# Minibinder variants against a CENP-V/GFA domain-containing protein

The target was the CENP-V/GFA domain-containing protein from Tetrapyrgos nigripes.

Target sequence: MTDSEIRKGSCLCGENTFTIKGDPSIYVICHCVNCQKVTGSAFMSNGLFKEEDVDLTGCKRFTVYADSANKSGRTVHRHFCSVCGSNLDIHPDPNYVKGVVSIPMALIEGFQDWTPNNEFCEETKCPFVKELVTKPAEASTYTTFLQGKNL

Starting binder sequence: GIPVENMSPSQKRLLPILREIKEEEEDEGDEEKANSFIRKLLRFIKVVFGMDEDVVEAIEKELIN

All structures and outcomes here were computed, and no affinity was measured.

## Variant 1

With leucine in place of Met7, histidine in place of Ser10 and leucine in place of Phe44, the binder's predicted affinity fell far below that of the starting design, the current lead. No reliable pose emerged. Ser10 had hydrogen-bonded to the target's Glu119 backbone, and Phe44 had covered a largely nonpolar target patch including Leu48, Pro92 and Val100, which leucine may fill poorly.

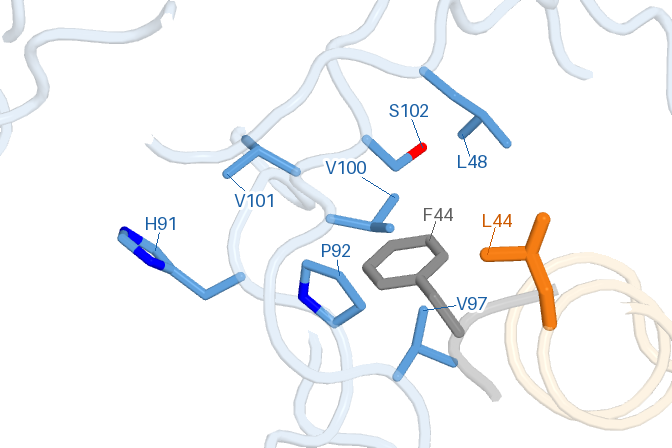
Leucine (orange) in place of Phe44 (gray), with target residues in blue, including Leu48, Pro92 and Val100. These views use one predicted model apiece and draw its polar contacts as dashes; the text goes by what most predictions agree on, which may be fewer bonds.

## Variant 2

The model suggested that methionine in place of Leu15 and aspartate in place of Phe37 left affinity much lower than before. Position 15 lost target Phe145, and position 37 lost target Ser25 and Lys50. The binder shifted, breaking its Glu25 salt bridge to target Lys50. A small carboxylate probably could not replace the ring's packing surface.

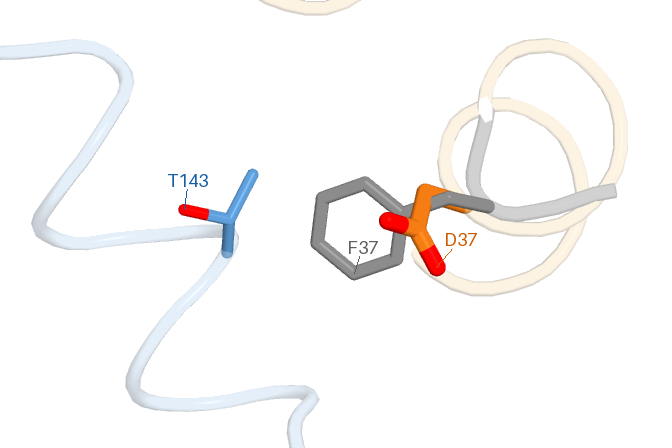
Aspartate in place of Phe37 near target Thr143, with the old binder overlaid on the new pose.

## Variant 3

In simulations, the variant with leucine in place of Phe44, threonine in place of Val47 and valine in place of Phe49 bound far less favorably than the current lead. Leu44 lost target Pro92 and Ser102, among others, while Val49 kept target Cys30 and Phe120 but lost Val28, Cys35 and Leu48. The binder moved, perhaps because both helix 2 rings had helped to seat it.

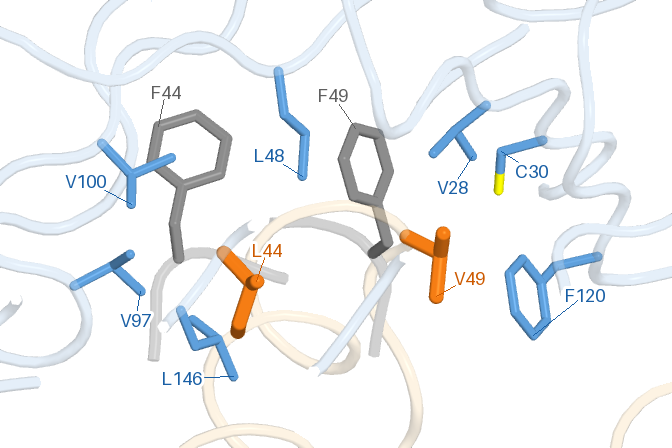
Leucine in place of Phe44 and valine in place of Phe49, with target Cys30, Leu48 and Phe120.

## Variant 4

Valine in place of Glu25 and isoleucine in place of Val47 amounted to a large downgrade in predicted binding. Ile47 added target Val76 and Pro92 to its packing partners, but uncharged Val25 could not keep the salt bridge to target Lys50. That loss may have outweighed the extra packing.

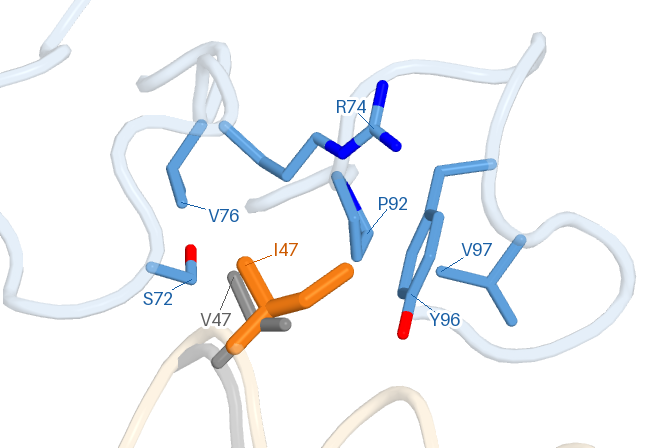
Isoleucine in place of Val47, with target Arg74, Val76, Pro92 and Tyr96.

## Variant 5

With asparagine in place of Arg13 and lysine in place of Arg43, predicted affinity was higher, and this variant became the current lead. On helix 1, position 13 traded a salt bridge with target Glu122 for hydrogen bonds to target Asn118 and the Asn117 backbone, plus packing against Lys135. Lys43 still lay against target Tyr96 and Val97. The short amide plausibly suited this polar site, although neither mutation was tested alone.

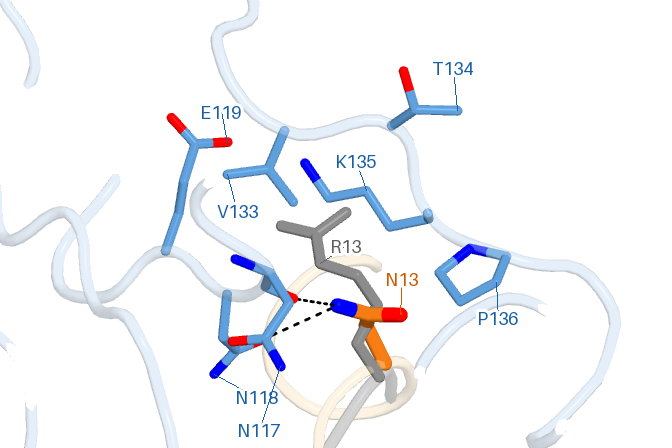
Asparagine in place of Arg13, with target Asn117, Asn118 and Lys135.

## Variant 6

Methionine in place of Ile21 and isoleucine in place of Glu24 left modelled affinity lower than before. Met21 retained target Ser25 but lost Ile26, while position 24 had no persistent partner in either form. A flexible side chain may have packed less well here, and gains elsewhere did not compensate.

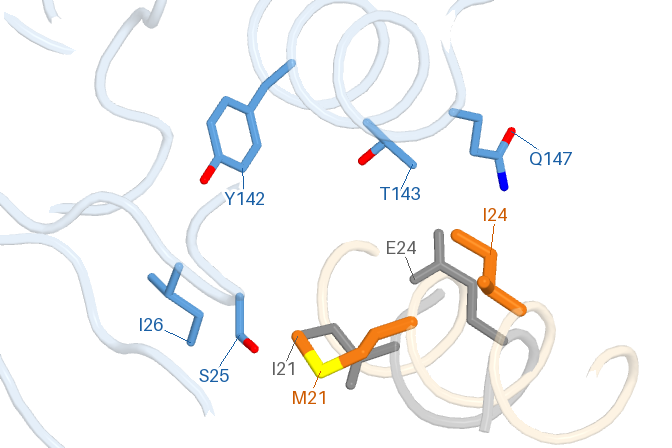
Methionine in place of Ile21 and isoleucine in place of Glu24, with target Ser25, Ile26 and Tyr142.

## Variant 7

The simulated variant with threonine in place of Leu14, tyrosine in place of Phe37 and histidine in place of Phe44 bound much less favorably than the current lead. The original residues had rested against target Phe120, Lys50 and the Leu48 patch, respectively. Each replacement added polarity, but without a dependable pose the cause remained unresolved.

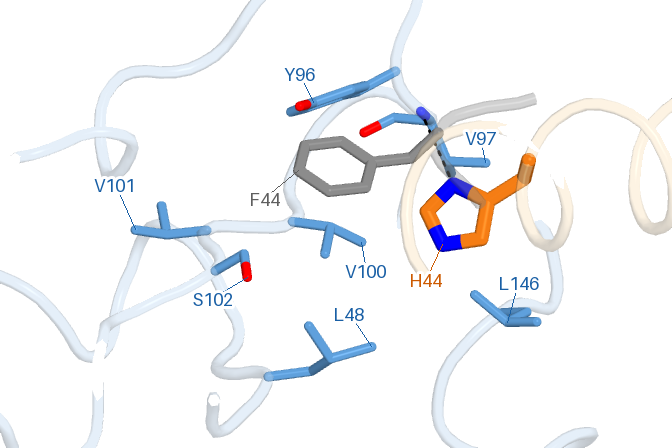
Histidine in place of Phe44, with target Leu48, Val100 and Ser102.

## Variant 8

Glutamine in place of Leu14 and methionine in place of Phe49 were a predicted downgrade. Gln14 gained a hydrogen bond to target Asn118, but the binder's Asn13 lost its bond to target Asn117, suggesting interference between adjacent amides. Met49 kept most of the ring's partners but lost target Cys35.

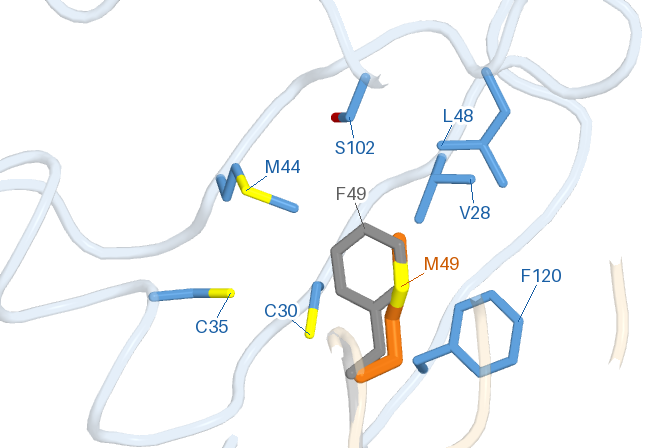
Methionine in place of Phe49, with target Val28, Cys30, Cys35 and Phe120.

## Variant 9

With glutamate in place of Pro16, tyrosine in place of Phe37 and alanine in place of Val47, predicted affinity rose, making this variant the current lead. Tyr37 kept its packing on target Lys50 and hydrogen-bonded to target Ser25. Ala47 preserved valine's packing partners while its backbone bonded to target Ser72, and the binder's Lys43 bonded to the target's Tyr96 backbone. Alanine may have let helix 2 settle closer. Position 16 made no stable contact before or after.

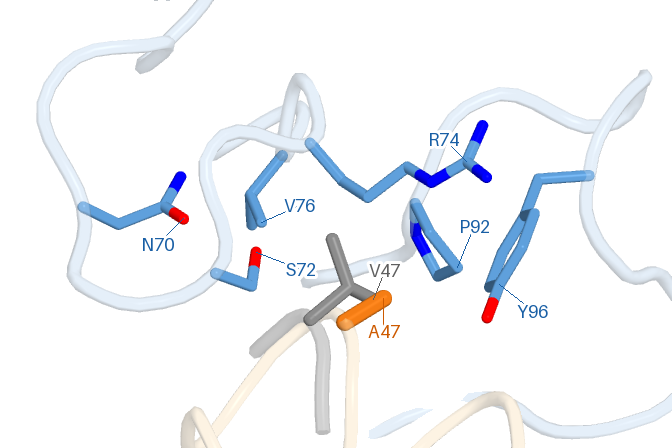
Alanine in place of Val47, with target Ser72, Arg74, Pro92 and Tyr96.

## Variant 10

According to the model, tyrosine in place of Gly29 and histidine in place of Lys46 left affinity far lower. The binder could not be placed with confidence. Lys46 had hydrogen-bonded to target Tyr96, while Gly29, which lacked a regular target partner, may have helped its loop to turn.

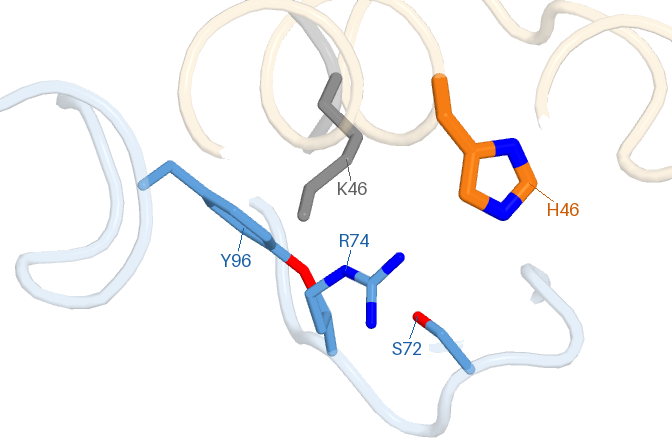
Histidine in place of Lys46, with target Ser72, Arg74 and Tyr96.

## Variant 11

In simulations, the variant with threonine in place of Leu14 and isoleucine in place of Lys40 bound about as favorably as the current lead, which was retained. Ile40 extended its packing beyond target Val97 to Gly99 and Val100. Thr14 gave up target Phe120 and bonded to target Asn118, while the binder's Asn13 lost its own bond there. Gains and losses apparently balanced.

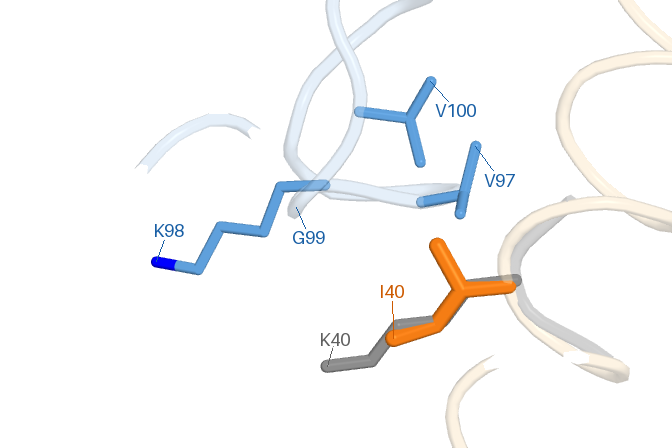
Isoleucine in place of Lys40, with target Val97, Gly99 and Val100.

## Variant 12

Valine in place of Leu14 and asparagine in place of Leu41 were a severe downgrade to computed binding, and the pose was uncertain. The leucines had touched target Phe120 and Val100, respectively. Shortening one and making the other polar may have weakened hydrophobic packing from both helices.

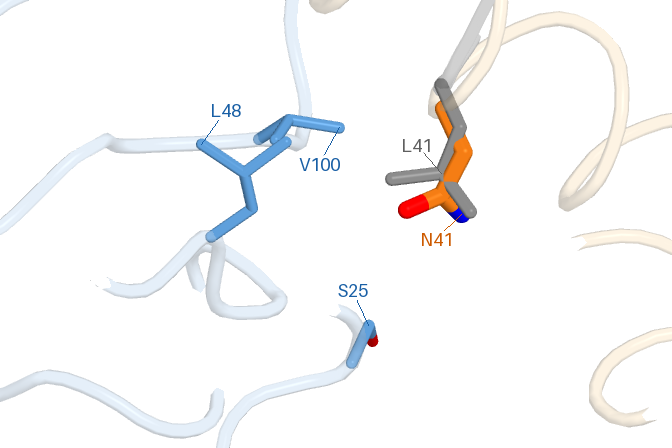
Asparagine in place of Leu41, overlaid on the earlier pose, with target Ser25, Leu48 and Val100.

## Variant 13

With valine in place of Ser10 and glutamine in place of Glu20, predicted affinity was far below the current lead's. No trustworthy pose was found. Glu20 had lacked a lasting contact, whereas Ser10 had hydrogen-bonded to target Glu122 and touched Lys135, a charged setting that probably favors a hydroxyl over valine's methyl groups.

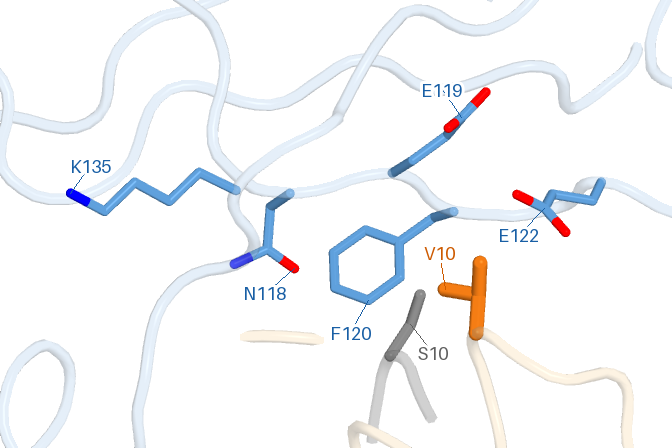
Valine in place of Ser10, with target Glu119, Glu122 and Lys135.

## Variant 14

The model indicated that methionine in place of Asn13 and glutamine in place of Phe44 left affinity much lower. Met13 packed against target Asn117 and Lys135, among others, but lacked asparagine's hydrogen bonds. Gln44 bonded to the target's Ile90 backbone yet lost His91, Val101 and Ser102, probably a poor exchange for aromatic packing.

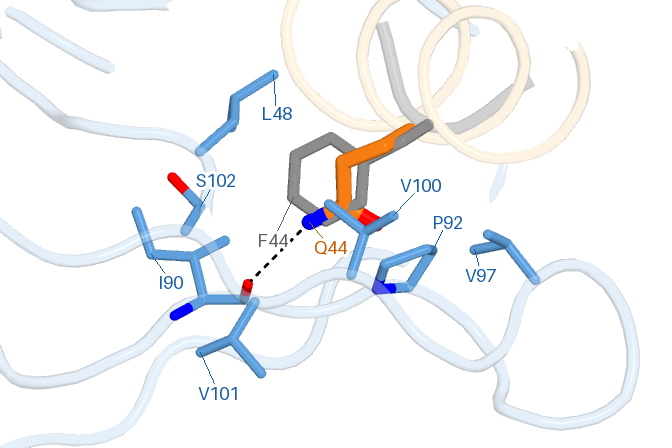
Glutamine in place of Phe44, with target Leu48, Ile90, Pro92 and Val100.

## Variant 15

When simulated, the variant with threonine in place of Lys43 and asparagine in place of Phe44 bound far less favorably than the current lead. Thr43 lost target Tyr96 and Val97, and Asn44 retained only target Val100. Both side chains appeared too short to span the interface well.

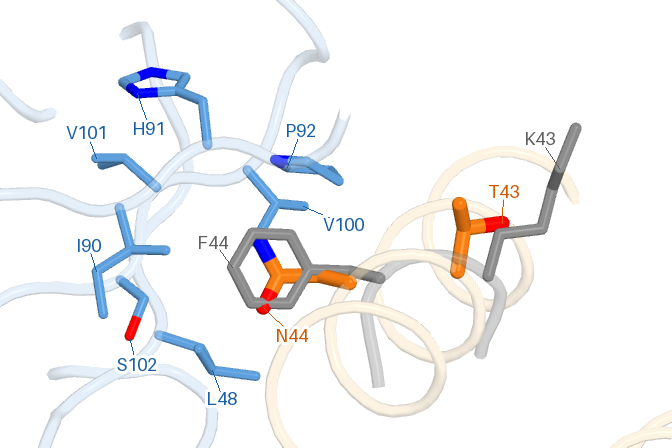
Asparagine in place of Phe44 and threonine in place of Lys43, with target Leu48, Pro92 and Val100.

## Variant 16

Methionine in place of Leu14 and histidine in place of Phe44 represented a downgrade in predicted binding. His44 kept most of phenylalanine's partners and bonded to the target's Val100 backbone, suggesting that a flat ring partly preserved the fit. Met14 added target Ile26 and Asn118, but the binder's Asn13 and Lys43 lost hydrogen bonds to target Asn118 and Tyr96, respectively.

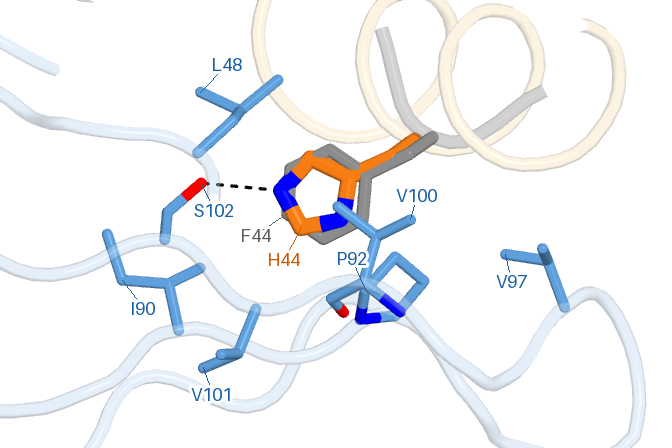
Histidine in place of Phe44, with target Leu48, Pro92 and Val100.

## Variant 17

With valine in place of Ser10 and aspartate in place of Glu24, predicted affinity dropped sharply, and no pose was credible. Glu24 had not consistently touched the target, so losing the bond from Ser10 to target Glu122 seemed the likelier cause.

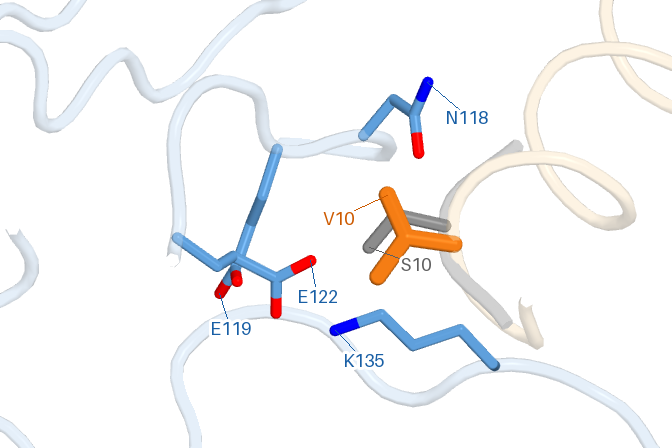
Valine in place of Ser10, overlaid on the earlier pose, with target Glu122 and Lys135.

## Variant 18

Leucine in place of Asn13, valine in place of Lys43 and glutamine in place of Gly50 left modelled affinity far lower than before. Leu13 exchanged its hydrogen bonds for packing on target Tyr142, and Val43 kept its packing but lost the bond to target Tyr96. New contacts from Gln50 to target Asn34 and Lys71 apparently could not offset these losses.

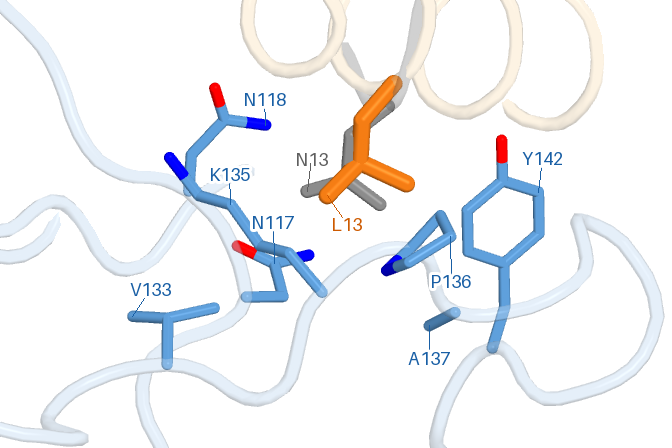
Leucine in place of Asn13, with target Asn117, Asn118 and Tyr142.

## Final design and target preferences

Variant 9 was the best predicted binder, carrying Asn13 and Lys43 from variant 5 together with Glu16, Tyr37 and Ala47.

Final binder sequence: GIPVENMSPSQKNLLEILREIKEEEEDEGDEEKANSYIRKLLKFIKAVFGMDEDVVEAIEKELIN

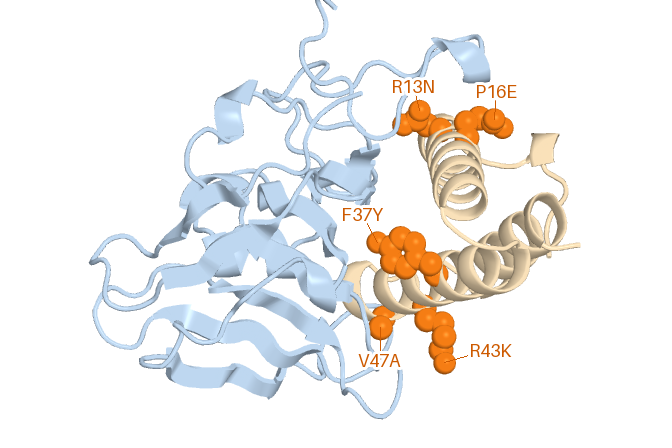
The final complex, with the target pale blue, the binder pale orange and side chains differing from the start as orange spheres.

Because mutations always came in groups, preferences at single positions are inferences. The predictions favored a hydrophobic center on binder helix 2, with Phe44 against target Leu48, Pro92 and Val100, Phe49 against target Val28, Cys30 and Phe120, and Leu41 alongside. Nearby, they favored a small alanine at 47, a hydroxyl-bearing ring at 37, and long lysines at 43 and 46 reaching target Tyr96.

On helix 1, they favored compact hydrogen-bonding residues, Ser10 for target Glu122 and Asn13 for target Asn117 and Asn118, along with an acidic Glu25 opposite target Lys50. They disfavored smaller or more polar replacements for Phe44 and Phe49, aspartate at 37, asparagine at 41, and nonpolar side chains at 10, 13 and 25. Added contacts generally did not improve predicted binding when these anchors were lost.